# Fitting an antibody to the helical face of a PAS domain

The surface this antibody covers is mostly helical, edged by short stretches of strand and loop, with hydrophobic side chains lying among charged and polar ones. It belongs to a PAS fold-3 domain-containing protein from Alphaproteobacteria.

Target sequence: MGEQLHAFGNGRDTDSLGFYSWSVPENLVFGDDNVARFFKMEVQRLRQGLPIEAILDRIHVDDRPRIAQAIHTAIVQGGFYQETYRVLQPDTDALMVLASGRCFRDETGTPACWAGMIVADPLEQLEHQNALTFHCRSALEIAEQSGQRTVAGQLRTVLQVIQRWS

Starting antibody Fv: VH: EVQLVESGAEVKKPGSSVKVSCKASGYDFLLLVLHWVRQAPGQGLEWMGGILLLSDTAYYAQKFQGRVTITADESTSTAYMELSSLRSEDTAVYYCARPPTDPLDNKDVWGQGTTVTVSS VL: QSALTQPASVSGSLGQSVTISCTGTSSDIGLGMYLSWYQQHPGKAPNLMIYESNRAFGVSNRFSGSKSGNTASLTISGLQAEDEADYYCSSTKKTQEWVFGGGTKLTVL

In silico complex, binder last:
Amino acid sequence: MGEQLHAFGNGRDTDSLGFYSWSVPENLVFGDDNVARFFKMEVQRLRQGLPIEAILDRIHVDDRPRIAQAIHTAIVQGGFYQETYRVLQPDTDALMVLASGRCFRDETGTPACWAGMIVADPLEQLEHQNALTFHCRSALEIAEQSGQRTVAGQLRTVLQVIQRWS
Amino acid sequence: EVQLVESGAEVKKPGSSVKVSCKASGYDFLLLVLHWVRQAPGQGLEWMGGILLLSDTAYYAQKFQGRVTITADESTSTAYMELSSLRSEDTAVYYCARPPTDPLDNKDVWGQGTTVTVSS
Amino acid sequence: QSALTQPASVSGSLGQSVTISCTGTSSDIGLGMYLSWYQQHPGKAPNLMIYESNRAFGVSNRFSGSKSGNTASLTISGLQAEDEADYYCSSTKKTQEWVFGGGTKLTVL
């Protein structure tokens, strides 16, 4: 009998995961409805294809040079692309995402397509899957309900330490 | 903010080539898409091609395919357009330009234009 | 390959309105394309007037743009002598192609 602390339910939350592709020769980015939602773009425009610069314009200005260099490097030198960055949101704080992808080349060695995915709010997703965090939060709830203020304080500190991974 | 400065005027003979430069400043070079547009005397605007710096991918209008080469040098923030097998009808002003990409900015940027005269 | 079609010329009297049309295919003007209007006086580089439906920075509210289906329109109200120029529509087709119309000469009578 396998023990399953929690099903991979949050990792199966499709609202936090989006898929995208980029036809590099044609400069057309396509994405699913979740990518459109993360970047606050019209779904129909994204289904027809958008230039990469329209996507980059949604990235926080302080992150753009790093992301541009990372994408360019992955195209010209190859390799796996993975970066976190802030996506601008109207009237709210920026959305942190983890974007990943790889450039595929055609038979002549020319960049052809890029395939990847984007995870919204990756820190929250990581925390939810962390068994240590889960049990510490459960213990904190118990300590608060039983009036154990000193224990609750220590558990809050532990949770802050767990969340501050480097 | 973005500025585009082109190389100086050129006089060329038929059959030769010309290479016009466009130096960009005031913006991250890799984030630019730069285009080349020409205008013959008394004629309209004619797109020749462009380059997406992020992917180092050049795009050419069908009319110029095979005669134009667009390149860039990231280390000097400079794009180049080379037109070969020149004819008298290639006499024109050659612009590099960045069309608007941000509705909030509502600005395009054009180089000052490079006059190329093809005469025997 | 596609072209944007503009009338060769239009005219209007001082103080009146004029509309310049620009017709293309769905690949030139339809969804996924960014339409622009440029004004060009003799001897000068083109100057952006309209990007999509928005006036460029510093452009008079006498200039407005619209797009419906495969046709875009530039309307200039309250015509002034300095509005006499060449006007080009253009689109950024899938960002790798910048298409220009043939241009329209506006004469102010």

Numbering runs sequentially along each chain, rather than following an antibody scheme. Antibody residues are marked heavy or light, and unmarked residues are the target's. Every structure here is predicted, and every binding outcome is computed from those models rather than measured.

Each variant is built on, and compared with, the best design so far, called the baseline.

## 1. Heavy D28L/S55D

With heavy D28L/S55D, computed binding goes down sharply. In the baseline, heavy D28 in CDR-H1 only grazes P65, while heavy S55 in CDR-H2 rests against W22. The variant cannot be placed reliably, so its contacts are unknown. A carboxylate may be unwelcome beside the tryptophan, but either mutation could be responsible.

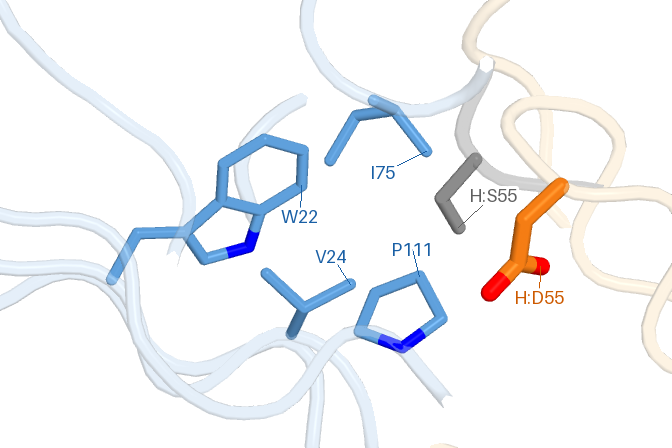
Heavy S55D, with the old side chain in gray, the new one in orange, and target W22, V24, I75 and P111 in blue. Each close-up shows one of several predicted models, with close polar atoms joined by dashes; the discussion ignores those that don't recur across predictions.

## 2. Heavy L54W/T101R

Heavy L54W/T101R sends computed binding far down. Heavy L54 normally nestles among W22, I52, A68 and I71, its backbone hydrogen bonding to H72, while heavy T101 in CDR-H3 just reaches D57. No dependable arrangement emerges for the variant. Tryptophan may overfill the hydrophobic patch, though arginine also adds considerable bulk.

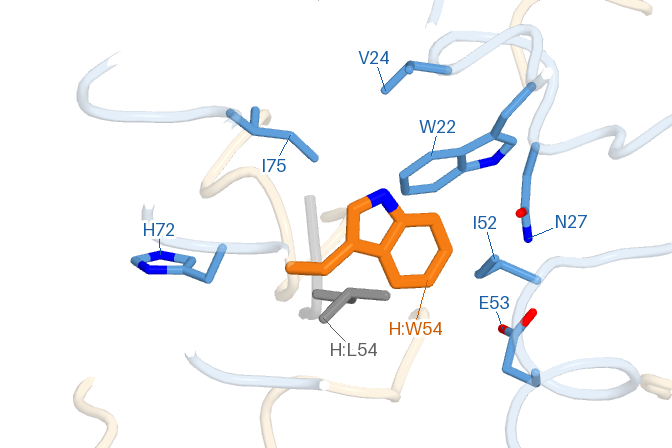
Heavy L54W near target W22, I52, H72 and I75.

## 3. Heavy Y27D/L54F

Computed binding drops steeply for heavy Y27D/L54F. Heavy Y27 has only a glancing contact with R64 beforehand, and the model cannot settle on a position afterward. Phenylalanine, like tryptophan, may be too large and rigid to replace heavy L54, although the accompanying aspartate clouds that reading.

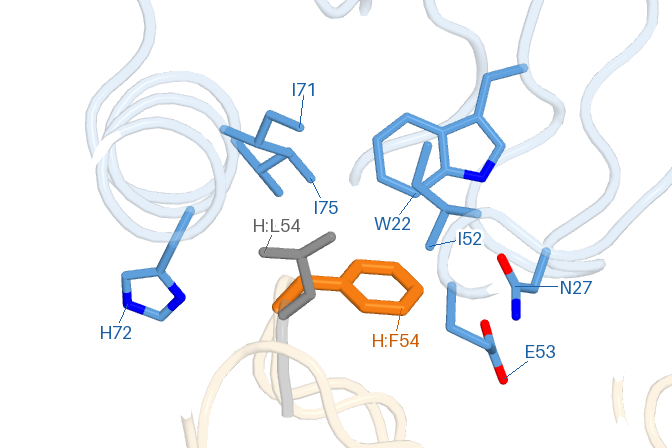
Heavy L54F alongside target W22, I52, I71 and H72.

## 4. Heavy S55K

On its own, heavy S55K takes computed binding a long way down. The small serine against W22 becomes a long, charged lysine, and the antibody's placement turns uncertain. Together with the aspartate variant, this suggests a site that tolerates charge or extra length poorly. The starting design remains the baseline.

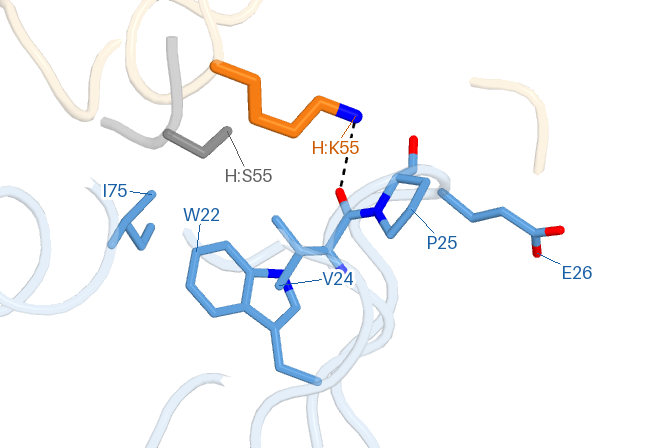
Heavy S55K with target W22, V24, P25, E26 and I75.

## 5. Heavy L30F and light T95Y

Pairing heavy L30F with light T95Y brings computed binding down. Heavy L30 lies across A68, Q69 and H72, whereas phenylalanine misses A68. In CDR-L3, light T95 hydrogen bonds to N27 and touches P51 and E53; tyrosine leans on E26 instead.

Light Q96 gains a hydrogen bond to E53, but heavy Y59 loses its bond to the P25 backbone. The losses appear to outweigh the gains, and neither mutation is kept.

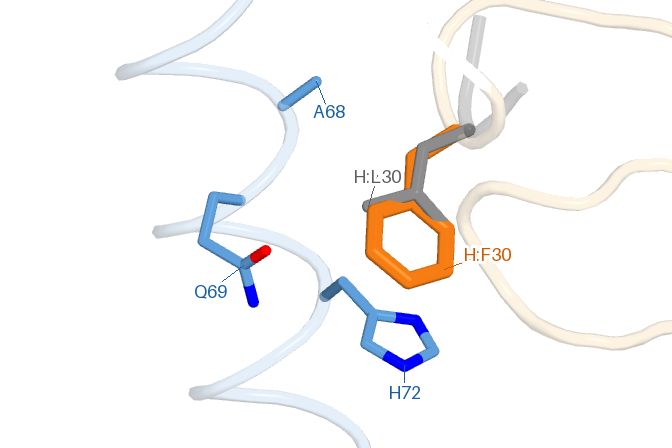
Heavy L30F beside target A68, Q69 and H72.

## 6. Heavy L31S and light T95K

Computed binding goes up with heavy L31S and light T95K, and both enter the baseline. The serine keeps leucine's contact with R64 but gives up A68. Nearby, heavy Y27 now lies against R64 and hydrogen bonds to both D57 and R64, perhaps because its smaller neighbor leaves room.

Light K95 trades the threonine's contacts for packing against E26 and a backbone-to-backbone hydrogen bond with it. Either mutation, or both, could drive the gain.

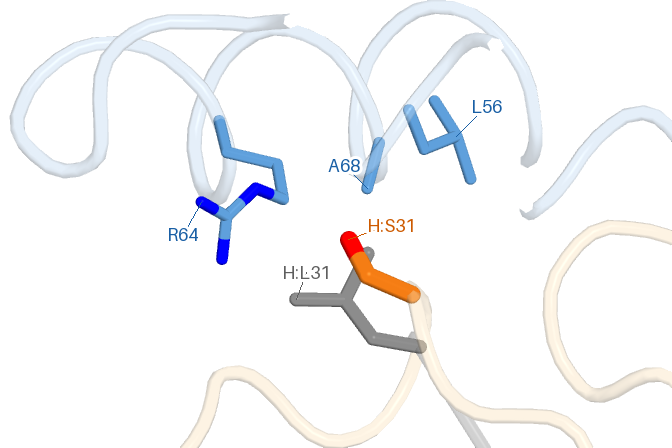
Heavy L31S among target L56, R64 and A68.

## 7. Heavy L54I/T101V

Heavy L54I/T101V moves computed binding up and becomes the baseline. Isoleucine retains leucine's contacts with W22, A68 and I71 and the backbone bond to H72, while exchanging I52 for packing against L56 and H72. The same volume, branched differently, may suit this patch better than an aromatic ring.

Heavy V101 touches E53 and A54, as threonine does by this stage, but rests against D57 instead of hydrogen bonding to it. Heavy D105 also ends up near D57, a potentially repulsive pairing. The two mutations' contributions cannot be separated.

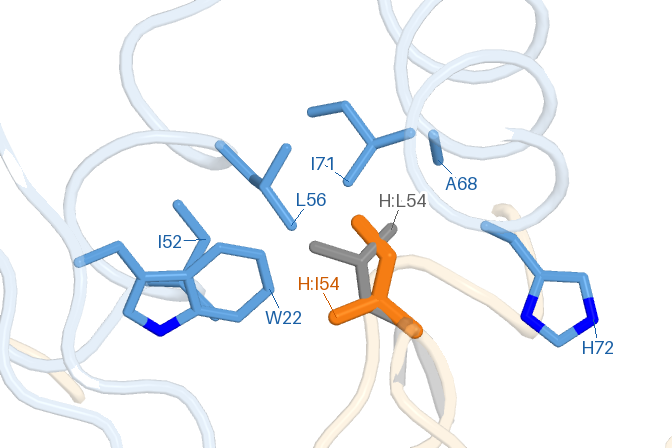
Heavy L54I with target W22, I52, L56, A68, I71 and H72.

## 8. Heavy L30T/L53T

A large fall in computed binding follows heavy L30T/L53T, so the baseline stands. Heavy L30 covers A68, Q69 and H72 beforehand, while heavy L53 merely brushes H72. Shorter, more polar threonines may cover this helix less well, but the variant yields no trustworthy contacts to check.

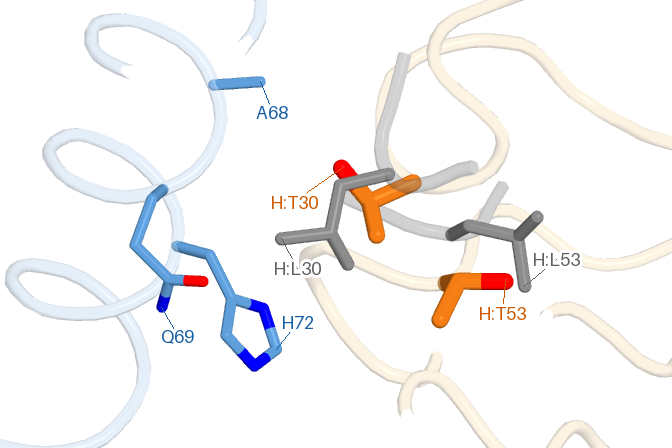
Heavy L30T/L53T, overlaid on the earlier design's pose, near target A68, Q69 and H72.

## 9. Heavy S55T/D105S

With heavy S55T/D105S, computed binding goes up, and both mutations carry forward. Heavy S55 by now only skims W22, V24 and I75. Threonine, still small and neutral but one methyl larger, settles against W22 and I75, although heavy I54 loses its W22 contact.

Heavy S105 replaces the like-charge encounter at D57 with a hydrogen bond. Closer packing and relief of repulsion are both plausible contributors.

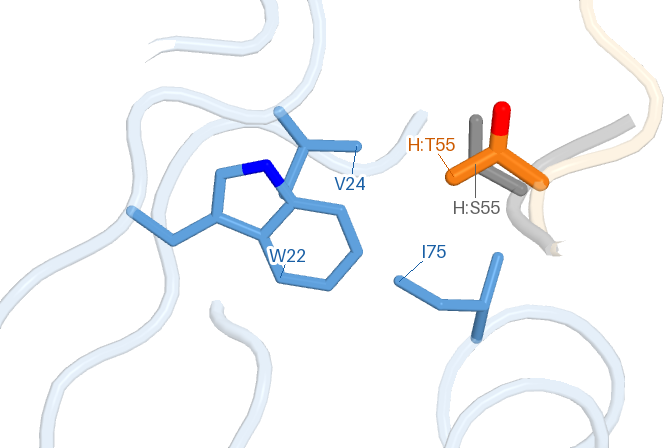
Heavy S55T next to target W22, V24 and I75.

## 10. Heavy D28P

Heavy D28P alone drives computed binding sharply down and is discarded. In the current baseline, heavy D28 touches R64 and P65 and forms a salt bridge with R64. Proline keeps only P65. Heavy S31 also loses contact with L56, and heavy V101 and heavy S105 lose their interactions with D57. The missing salt bridge probably matters, though proline may also distort the loop.

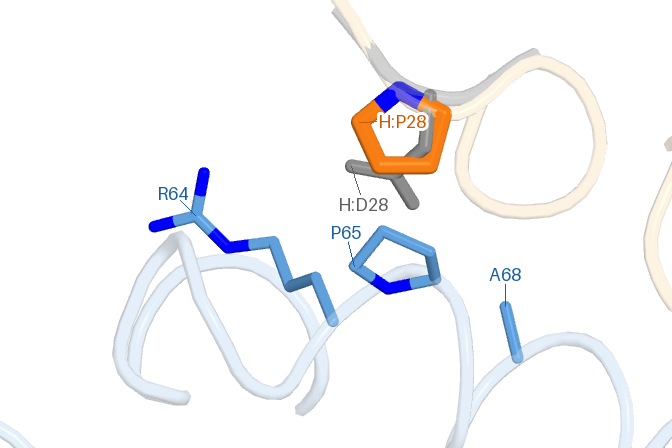
Heavy D28P facing target R64, P65 and A68.

## 11. Heavy D28S/L104R

Computed binding goes far down for heavy D28S/L104R, leaving the baseline unchanged. Serine, like proline, keeps P65 but loses R64. Where heavy L104 rests on R58, arginine reaches to K40 and hydrogen bonds to its backbone, while placing a positive charge near R58.

Heavy I54 regains W22, but the salt bridge from heavy D102 to R58 disappears, as do the D57 contacts of heavy V101 and heavy S105. Both mutations may upset the charge pairing.

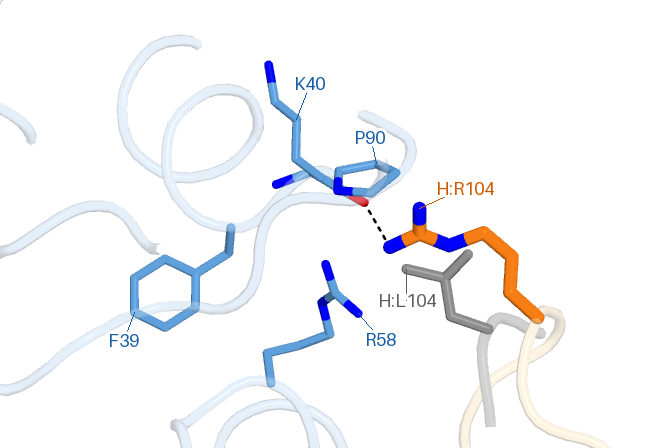
Heavy L104R near target F39, K40, R58 and P90.

## 12. Heavy D28N/R98N

Heavy D28N/R98N pulls computed binding down by a wide margin and is not kept. Heavy N28 touches only P65, and heavy N98 has no stable target contact, so the salt bridges to R64 and D57 both vanish. Neighboring contacts shift too. Asparagine resembles aspartate in shape, which points to charge as the useful feature of heavy D28, though losing the arginine could account for much of the drop.

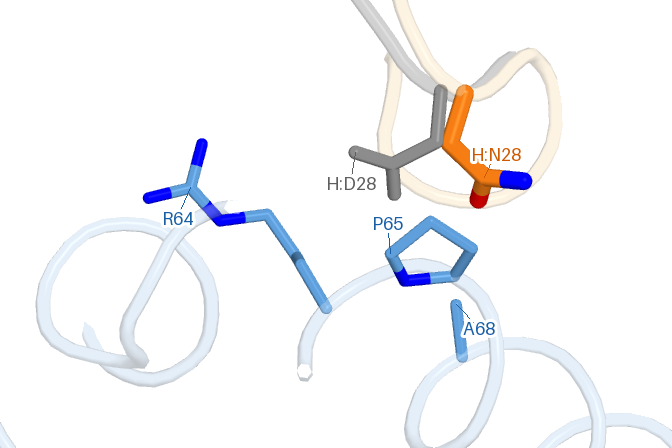
Heavy D28N beside target R64, P65 and A68.

## 13. Heavy L30N and light Y34W

Combining heavy L30N with light Y34W sends computed binding steeply down, and the baseline holds. Asparagine exchanges leucine's broad contact with A68, Q69 and H72 for a hydrogen bond to Q69. In CDR-L1, tryptophan preserves tyrosine's packing against R45 and L50 and adds P51. The lost leucine looks the likelier cause, although it is never replaced alone.

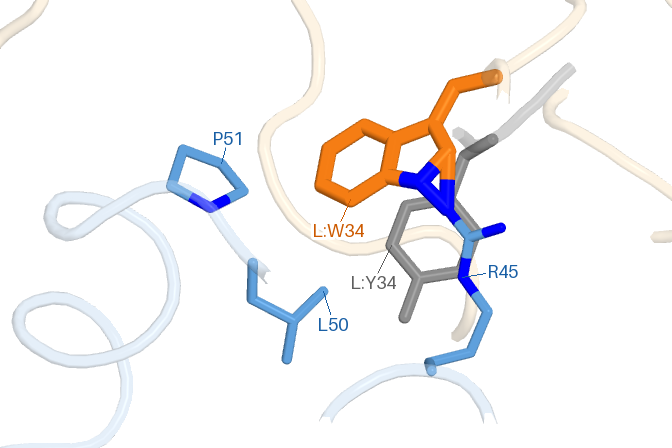
Light Y34W with target R45, L50 and P51.

## 14. Heavy V33S

Computed binding goes up with heavy V33S, which joins the baseline. Valine simply touches E53; serine keeps that contact and adds a hydrogen bond, probably making it a better neighbor for the carboxylate.

Around it, heavy L52 gains E53, heavy I54 recovers W22, and heavy V101 trades D57 for P51. Light M33 loses a backbone hydrogen bond to R45.

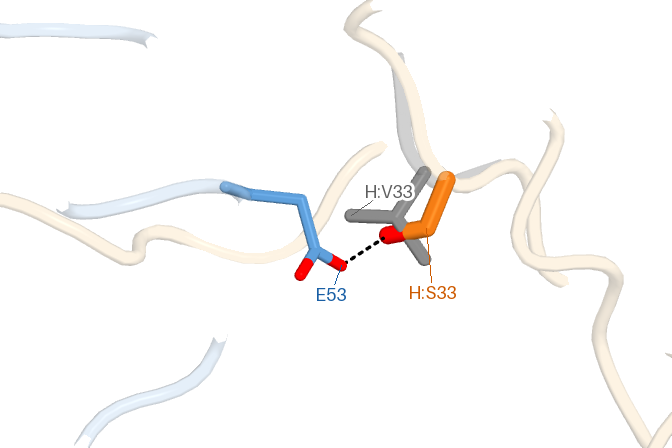
Heavy V33S next to target E53.

## The resulting design

Variant 14 is the best overall, with computed binding far above the start. It carries heavy L31S/V33S/L54I/S55T/T101V/D105S and light T95K, and its interface is predicted with confidence.

Final sequence: VH: EVQLVESGAEVKKPGSSVKVSCKASGYDFLSLSLHWVRQAPGQGLEWMGGILLITDTAYYAQKFQGRVTITADESTSTAYMELSSLRSEDTAVYYCARPPVDPLSNKDVWGQGTTVTVSS VL: QSALTQPASVSGSLGQSVTISCTGTSSDIGLGMYLSWYQQHPGKAPNLMIYESNRAFGVSNRFSGSKSGNTASLTISGLQAEDEADYYCSSTKKKQEWVFGGGTKLTVL

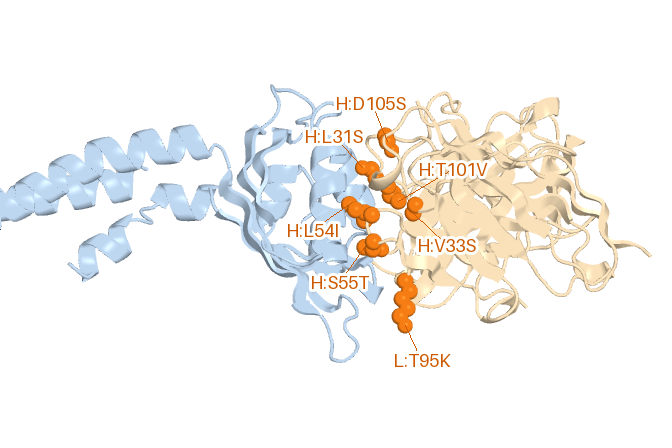
The whole final complex, with the target in pale blue, the antibody in pale orange, and side chains that differ from the start as orange spheres.

## What this target wants from a binder

Around W22 and the helix running through A68 to I75, the predictions favor modestly sized, uncharged side chains: leucine at heavy 30, isoleucine at heavy 54 and threonine at heavy 55.

On the charged surface, they favor complementary partners. Heavy D28 pairs with R64, heavy R98 with D57, heavy D102 with R58, light E52 with R45, and light K94 with E26, which light K95 also holds through its backbone. Hydroxyl groups suit this region too: heavy Y27 links D57 and R64, and heavy S33 bonds to E53. Serines at heavy 31 and 105 and valine at heavy 101 fit the favored pattern, but heavy V33S is the only gain traced to a single mutation.

The predictions argue against charge at heavy 55 and against giving up the aspartate at heavy 28. With less certainty, since the mutations come in pairs, they also disfavor aromatic rings at heavy 54, replacing heavy L30 or heavy R98, and placing like charges beside D57 or R58.